# Changing a minibinder against a Clostridium MaoC family dehydratase

The target is a MaoC family dehydratase from Clostridium, possibly a single domain of it.

Target sequence: MKININDMAYVNKEISEYDIDMFAKITGDYNKIHFNKEYSDKLIFKDRVAHGMLTASLISTVLGTKLPGEGCILLSINSKFIKPVYIGDKIKAIVRVKEIIYDSNKVIFETFCKNQQDCLVMTGEAVVKYRVK

The site is a stretch of helices and loops that mixes aromatic and charged side chains. The binder is a helical miniprotein of 93 residues.

Starting design: NDENAEQLRTMVRSGREQGSITDAQFRVLMELVDRVAAGASEAEALAILAANGFSEEAQRLFIELVRGFKAGRENDANFALLQAIRALRRENQ

The predicted pose of the binder on its target:
Amino acid sequence: MKININDMAYVNKEISEYDIDMFAKITGDYNKIHFNKEYSDKLIFKDRVAHGMLTASLISTVLGTKLPGEGCILLSINSKFIKPVYIGDKIKAIVRVKEIIYDSNKVIFETFCKNQQDCLVMTGEAVVKYRVK
Amino acid sequence: NDENAEQLRTMVRSGREQGSITDAQFRVLMELVDRVAAGASEAEALAILAANGFSEEAQRLFIELVRGFKAGRENDANFALLQAIRALRRENQ
């Protein structure tokens, strides 16, 4: 498959209370900031905050199912969390091809997550190894 | 153990604080956690819940809590309690 600089793909995901519960079951992260609105209010958040890593995990979905898609291997990912994500937020997780390293079949992606107000909530970078079909 | 039981108590308190459970439910659940931490059986837990009018759905979720706690599976017990509090919130609305 041919991959070009600035190729883009995305997925959309509404962050639900159930998603937060399931992420806690998998990871063991039951921090009150994710589950107690009054506790979060004391930390000046308007509601319970989604796990930053749950939001970042959507980048893996884009890479594995859209661009490059099946047969790719995620080698590294970094994430900078810019704004809180709340229960009910609709997150668009986006990847854009930044650099292609043909010698080793690696692609460097810029990564972004935006909320329903088109505000950036996460930015980062991912390195993927892909197979030419 | 004591740390696992304290985590469960914290979740029950959060449920009350957020209005997900009533004062009456809070008192029953705090006693339930204490009894489970002291080694109460599934049958004893069910008896407490049934005597206090908890739905069949809530009872099933609290049995999963007891099972997880006794097996030392902290995440399973925490998840079961969280789902039970969600069910109670739904029923109370």

Every structure and binding outcome here comes from computation, not measurement. Each step changes binder residues and is compared with the baseline, the best design so far, which is initially the starting design.

## Step 1

Q: What follows from serine in place of Asn75 and asparagine in place of Gln83, both in helix 5?

A: The pair is expected to reduce affinity. Neither the baseline nor the variant can be placed reliably on the target, so contacts cannot say why.

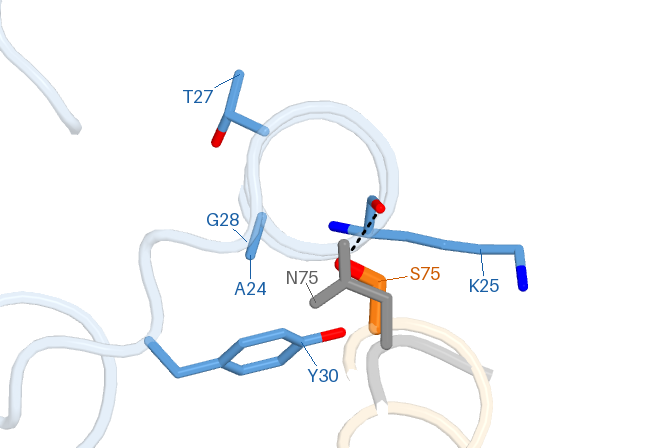
Serine in place of Asn75 near target Lys25 and Tyr30, with the old side chain gray, the new orange and target residues blue. Dashes in these pictures mark polar contacts in a single prediction; the discussion ignores those that don't recur across predictions.

## Step 2

Q: How does helix 1 take glutamine in place of Ser14 and methionine in place of Gln18?

A: Reduced affinity is expected. Position 14 grows and position 18 loses its amide, but the binding geometry remains uncertain.

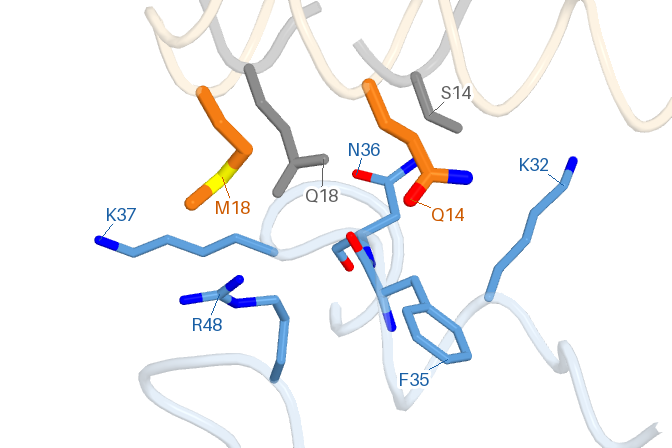
Glutamine at 14 and methionine at 18, with target Phe35, Asn36 and Lys37.

## Step 3

Q: What about valine in place of Asn78 and lysine in place of Arg86, in helix 5?

A: Predicted affinity is about the same, so the baseline stays. Lysine preserves the positive charge, though there is no dependable pose to interpret.

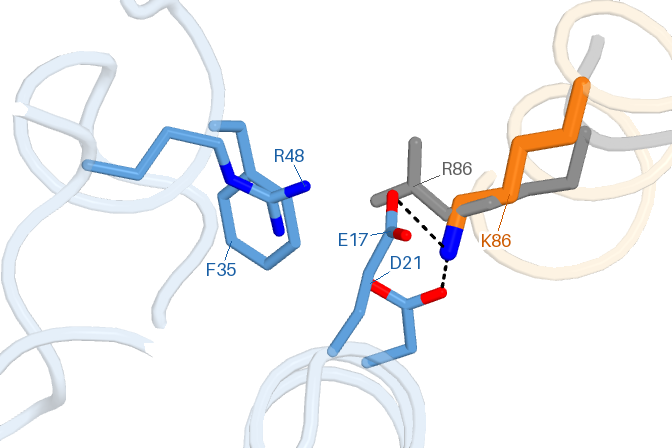
Lysine at 86, with target Glu17 and Asp21.

## Step 4

Q: How do threonine in place of Asn75 and glutamate in place of Arg89 fare?

A: They are expected to reduce affinity. Helix 5 takes on a branched side chain and a charge reversal, with no trustworthy contacts to implicate either.

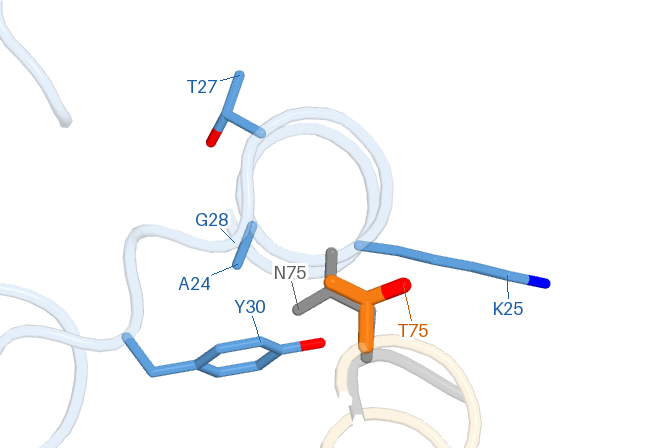
Threonine at 75, with target Lys25 and Tyr30.

## Step 5

Q: What comes of aspartate in place of Asn78, valine in place of Leu82 and histidine in place of Arg86?

A: Affinity is expected to fall. Helix 5 becomes more negative, but its placement is unresolved.

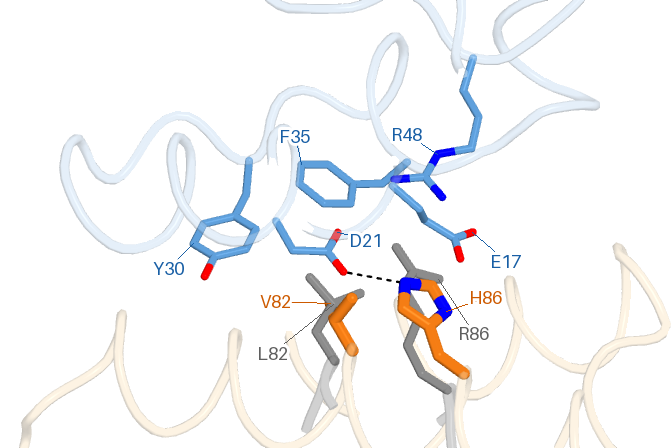
Valine at 82 and histidine at 86, with target Asp21 and Phe35.

## Step 6

Q: And glutamine in place of Asn78, with asparagine in place of Arg86?

A: This is also expected to reduce affinity. The lost positive charge may matter, though no reliable model shows it.

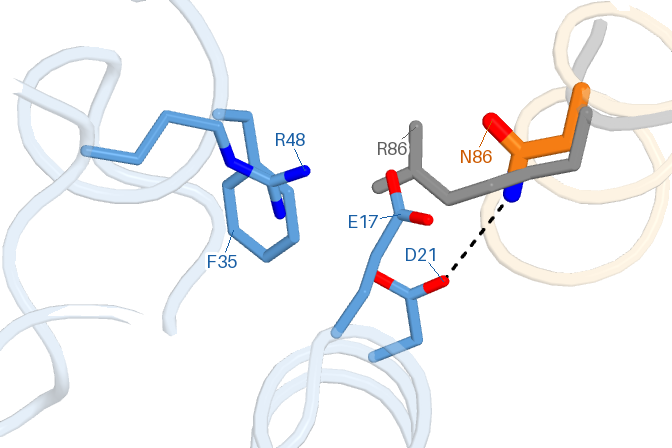
Asparagine at 86, with target Glu17 and Asp21.

## Step 7

Q: What do serine in place of Thr10 (helix 1) and glycine in place of Ala84 (helix 5) do?

A: They are expected to enhance affinity, and both enter the baseline. A credible pose now emerges. Yet Ser10 only grazes target Lys32 and Gly84 has no lasting target contact, so contacts do not explain the gain.

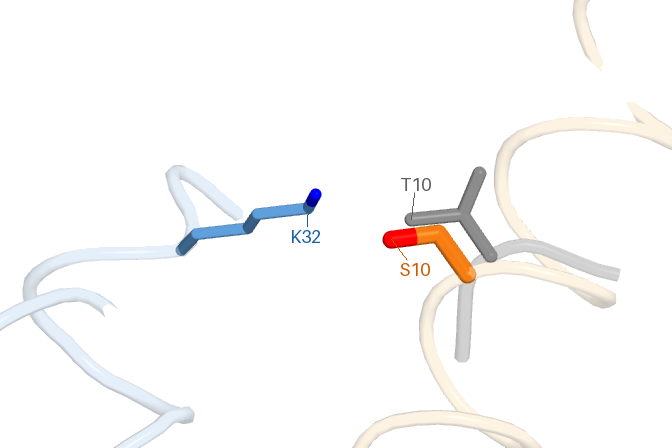
Serine at 10, with target Lys32.

## Step 8

Q: What is the effect of serine in place of Glu17 (helix 1) and alanine in place of Val28 (helix 2)?

A: Affinity is expected to hold level, and neither change is kept. Binder Glu17 hydrogen-bonds to target Asn36 but lies near the like charge of target Glu38. Serine only brushes both, so losing a bond may offset losing a repulsion. Position 28 makes no steady contact either way.

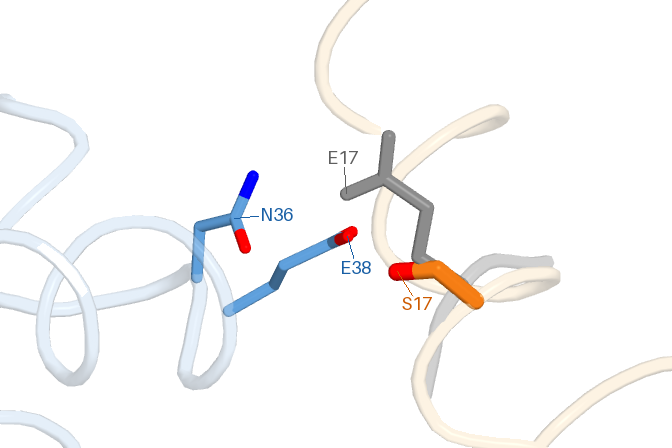
Serine at 17, with target Asn36 and Glu38.

## Step 9

Q: What happens with asparagine in place of Gln18 and, in helix 2, arginine in place of Ala24?

A: The expectation is reduced affinity. Gln18 hydrogen-bonds to the backbone of target Phe35 and Lys37 and rests against target Asn36, while binder Ala24 has no steady target partner. The variant's pose is uncertain, and either change could be responsible.

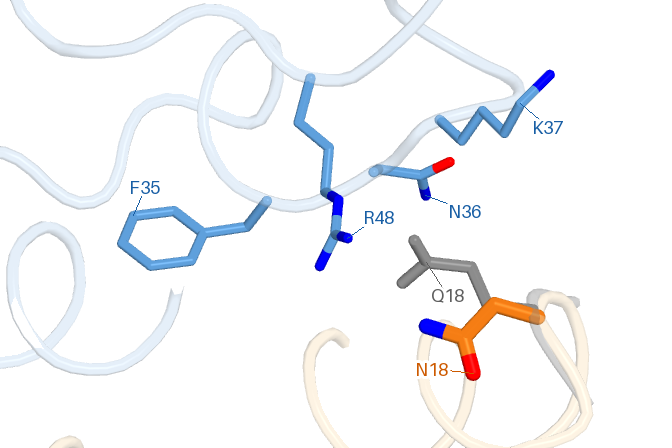
Asparagine at 18, with target Phe35, Asn36 and Lys37.

## Step 10

Q: How does helix 1 fare with leucine in place of Met11, serine in place of Glu17 and asparagine in place of Gln18?

A: The trio is expected to enhance affinity greatly and joins the baseline. Where Met11 skims target Tyr30, Leu11 nestles against target Tyr30 and Phe35, plausibly a better hydrophobic fit. Ser17 bonds to target Asn36 without repelling target Glu38, and Asn18 keeps both backbone bonds while leaning on target Lys37. Leucine is the only previously untried change, but no variant isolates it.

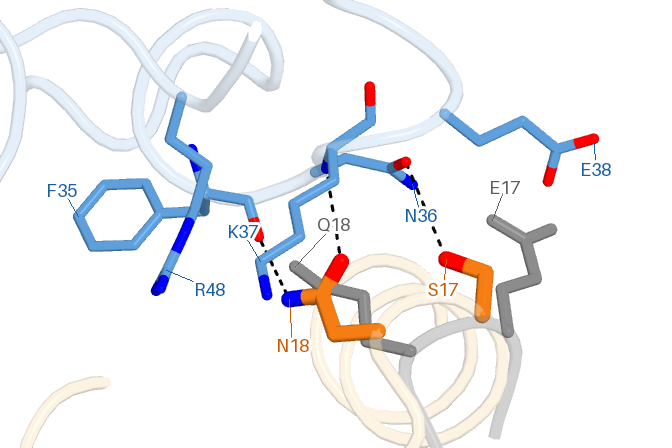
Serine at 17 and asparagine at 18, with target Phe35 through Glu38.

## Step 11

Q: What results from methionine in place of Asn78 and tryptophan in place of Arg86?

A: A large reduction in affinity is expected. In the baseline, Asn78 lies against target Tyr30, and Arg86 forms salt bridges with target Glu17 and Asp21. Tryptophan cannot pair with those charges, which may be why the variant has no settled pose.

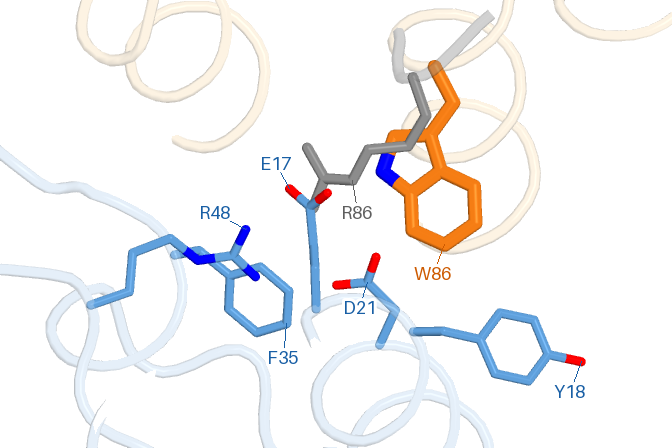
Tryptophan at 86, with target Glu17 and Asp21.

## Step 12

Q: What about histidine in place of Asn75 and serine in place of Phe79, in helix 5?

A: These are expected to reduce affinity sharply, and the pose becomes unreliable. Asn75 hydrogen-bonds to the backbone of target Lys25, while Phe79 spreads across target Tyr18, Asp21, Met22 and Lys25. Serine is probably too small to cover that surface, and histidine may disturb the bond.

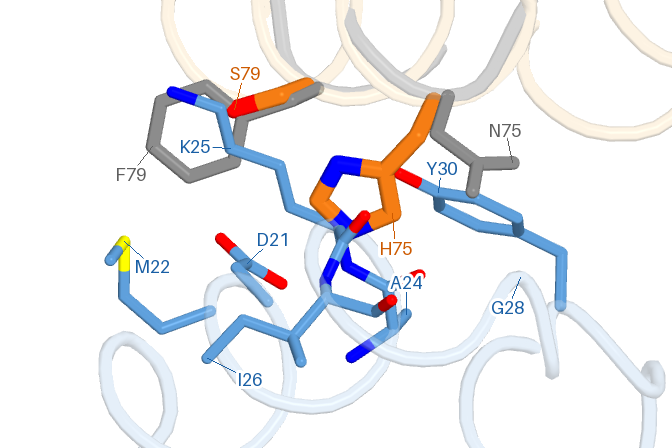
Histidine at 75 and serine at 79, laid onto the baseline pose, with target Met22, Lys25 and Tyr30.

## Step 13

Q: How do aspartate in place of Ser20, in a loop, and valine in place of Leu82 fare?

A: Enhanced affinity is expected, and both are carried forward. Leu82 meets target Asp21, Tyr30 and Phe35, whereas valine keeps only the last. Binder Asn75 also stops packing against target Tyr30, and position 20 has no steady contact before or after. These losses leave the gain unexplained.

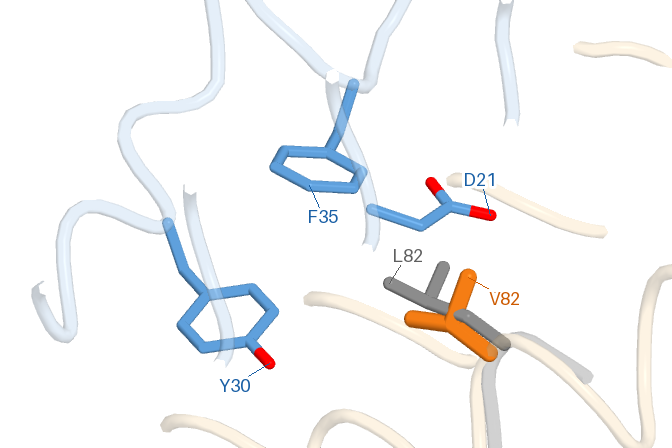
Valine at 82, with target Asp21, Tyr30 and Phe35.

## Step 14

Q: What follows from asparagine in place of Leu11 and leucine in place of Phe79?

A: Affinity is expected to drop steeply. Polar Asn11 loses target Phe35 and scarcely reaches target Tyr30, while binder Leu79 and Gln83 both lose target Tyr18. The lost aromatic packing seems to outweigh two gains: binder Gln7 against target Tyr30, and a salt bridge from binder Asp76 to target Lys25.

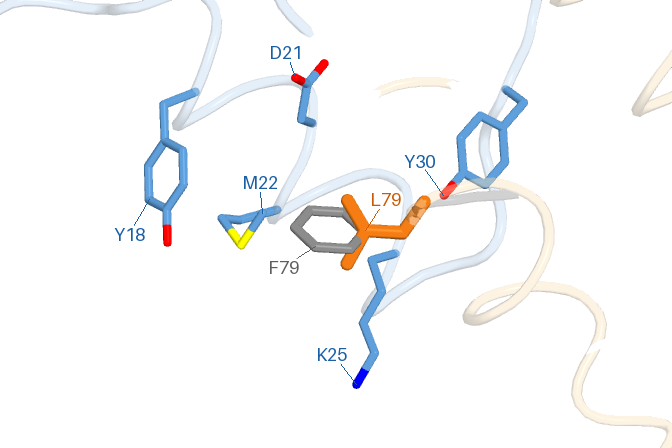
Leucine at 79, with target Tyr18, Met22 and Lys25.

## Step 15

Q: What do phenylalanine in place of Leu11 and glutamine in place of Asn78 bring?

A: They are expected to reduce affinity. Phe11 keeps target Phe35 but loses target Tyr30, which position 78 still touches. Binder Asn75 and Asp76 gain polar bonds, yet Phe79 and Gln83 come away from target Tyr18, suggesting that the larger side chains shift the fit.

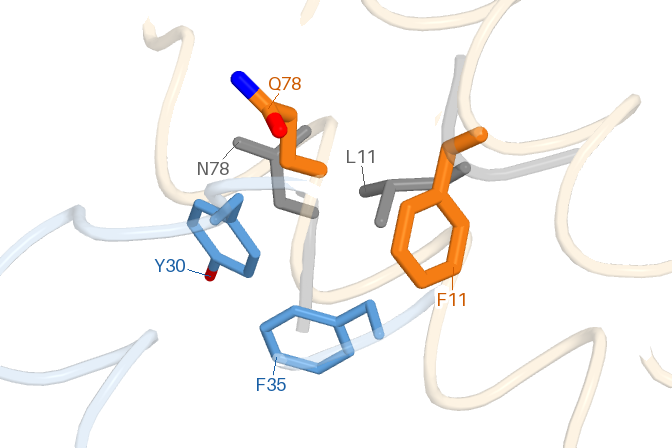
Phenylalanine at 11 and glutamine at 78, with target Tyr30 and Phe35.

## Step 16

Q: And histidine in place of Asn18, with threonine in place of Phe79?

A: Greatly reduced affinity is expected, with no dependable pose. The changes probably disrupt both the bonds from Asn18 to the target backbone and the broad packing of Phe79.

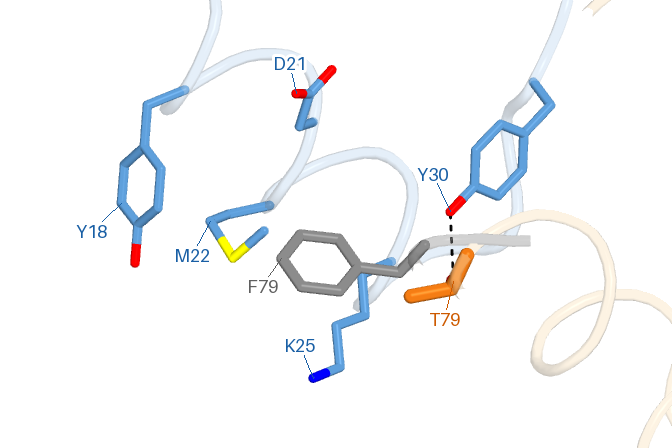
Threonine at 79, with target Tyr18, Met22 and Lys25.

## Step 17

Q: What comes of lysine in place of Asn75, tyrosine in place of Phe79 and glutamine in place of Arg89?

A: Together they are expected to reduce affinity substantially. Lys75 lies on target Thr27 and Gly28, giving up hydrogen bonds to target Lys25 and Tyr30. Tyr79 loses target Tyr18 and Met22, and neutral Gln89 forfeits a salt bridge with target Glu17. Any of these losses may contribute.

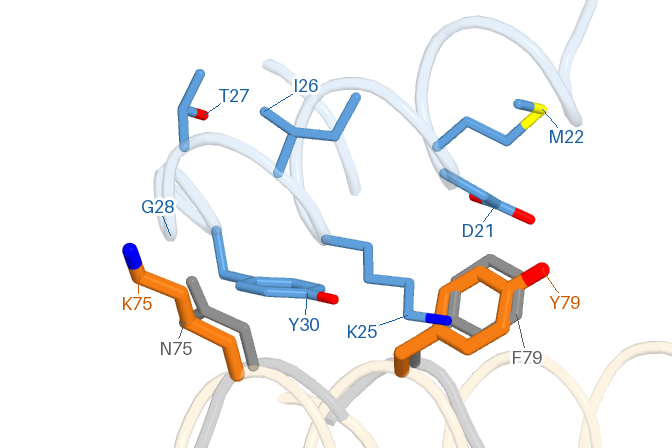
Lysine at 75 and tyrosine at 79, with target Lys25, Thr27 and Gly28.

## Step 18

Q: How do methionine in place of Asn18, asparagine in place of Asp76 and tyrosine in place of Asn78 fare?

A: Predicted affinity is much reduced. Met18 contacts target Asn36, Lys37 and Arg48 but loses the hydrogen bonds to the target backbone. That is the likeliest cause, since position 76 still grazes target Lys25 and position 78 still meets target Tyr30.

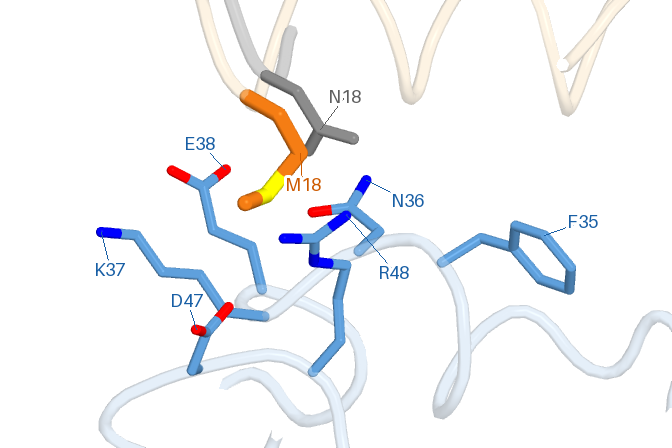
Methionine at 18, with target Asn36, Lys37 and Arg48.

## Step 19

Q: What happens with phenylalanine in place of Ser10, glycine in place of Ser14 and tyrosine in place of Arg86?

A: This set is expected to reduce affinity greatly, and placement becomes uncertain. Glycine lacks the hydroxyl of Ser14, which bonds to target Asn36, and tyrosine cannot replace the salt bridges of Arg86. Added bulk near target Lys32 may also matter.

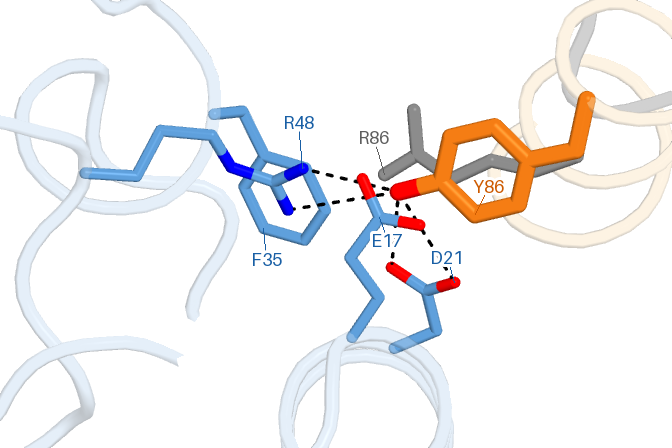
Tyrosine at 86, with target Glu17 and Asp21.

## What this target wants from a binder

The best design is the baseline from step 13, carrying Ser10, Leu11, Ser17, Asn18, Asp20, Val82 and Gly84. Its interface is modelled with confidence, and its expected affinity is far above that of the start.

Final design: NDENAEQLRSLVRSGRSNGDITDAQFRVLMELVDRVAAGASEAEALAILAANGFSEEAQRLFIELVRGFKAGRENDANFALVQGIRALRRENQ

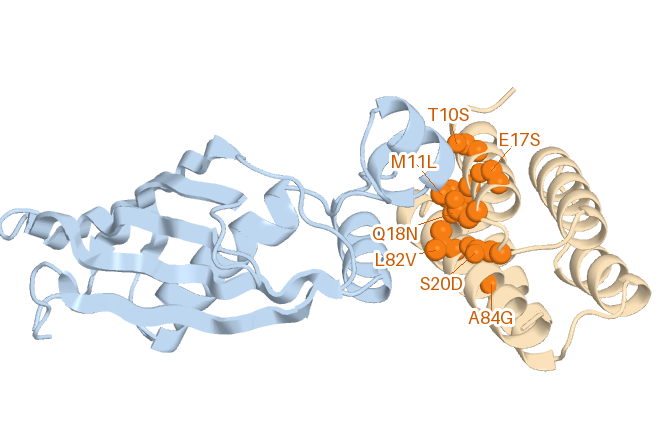
The final complex, with the target pale blue, the binder pale orange and side chains that differ from the start as orange spheres.

On helix 1, the predictions favor leucine at 11 against target Tyr30 and Phe35, small polar serines at 14 and 17 for target Asn36, and an amide at 18 for the backbone of target Phe35 and Lys37.

On helix 5, they favor asparagine at 75 for the backbone of target Lys25, and phenylalanine at 79 across target Tyr18, Asp21, Met22 and Lys25. Binder Asn78 and Val82 cover target Tyr30 and Phe35 respectively, and Gln83 bonds to target Asp21. Arginines at 86 and 89 pair with the target's acidic patch at Glu17 and Asp21, despite nearby target Arg48.

The predictions disfavor designs that replace Phe79 or Asn75, remove the amide at 18, put asparagine or phenylalanine at 11, or lose the positive charge at 86 or 89. Because every step combines changes, these preferences for individual positions remain inferences.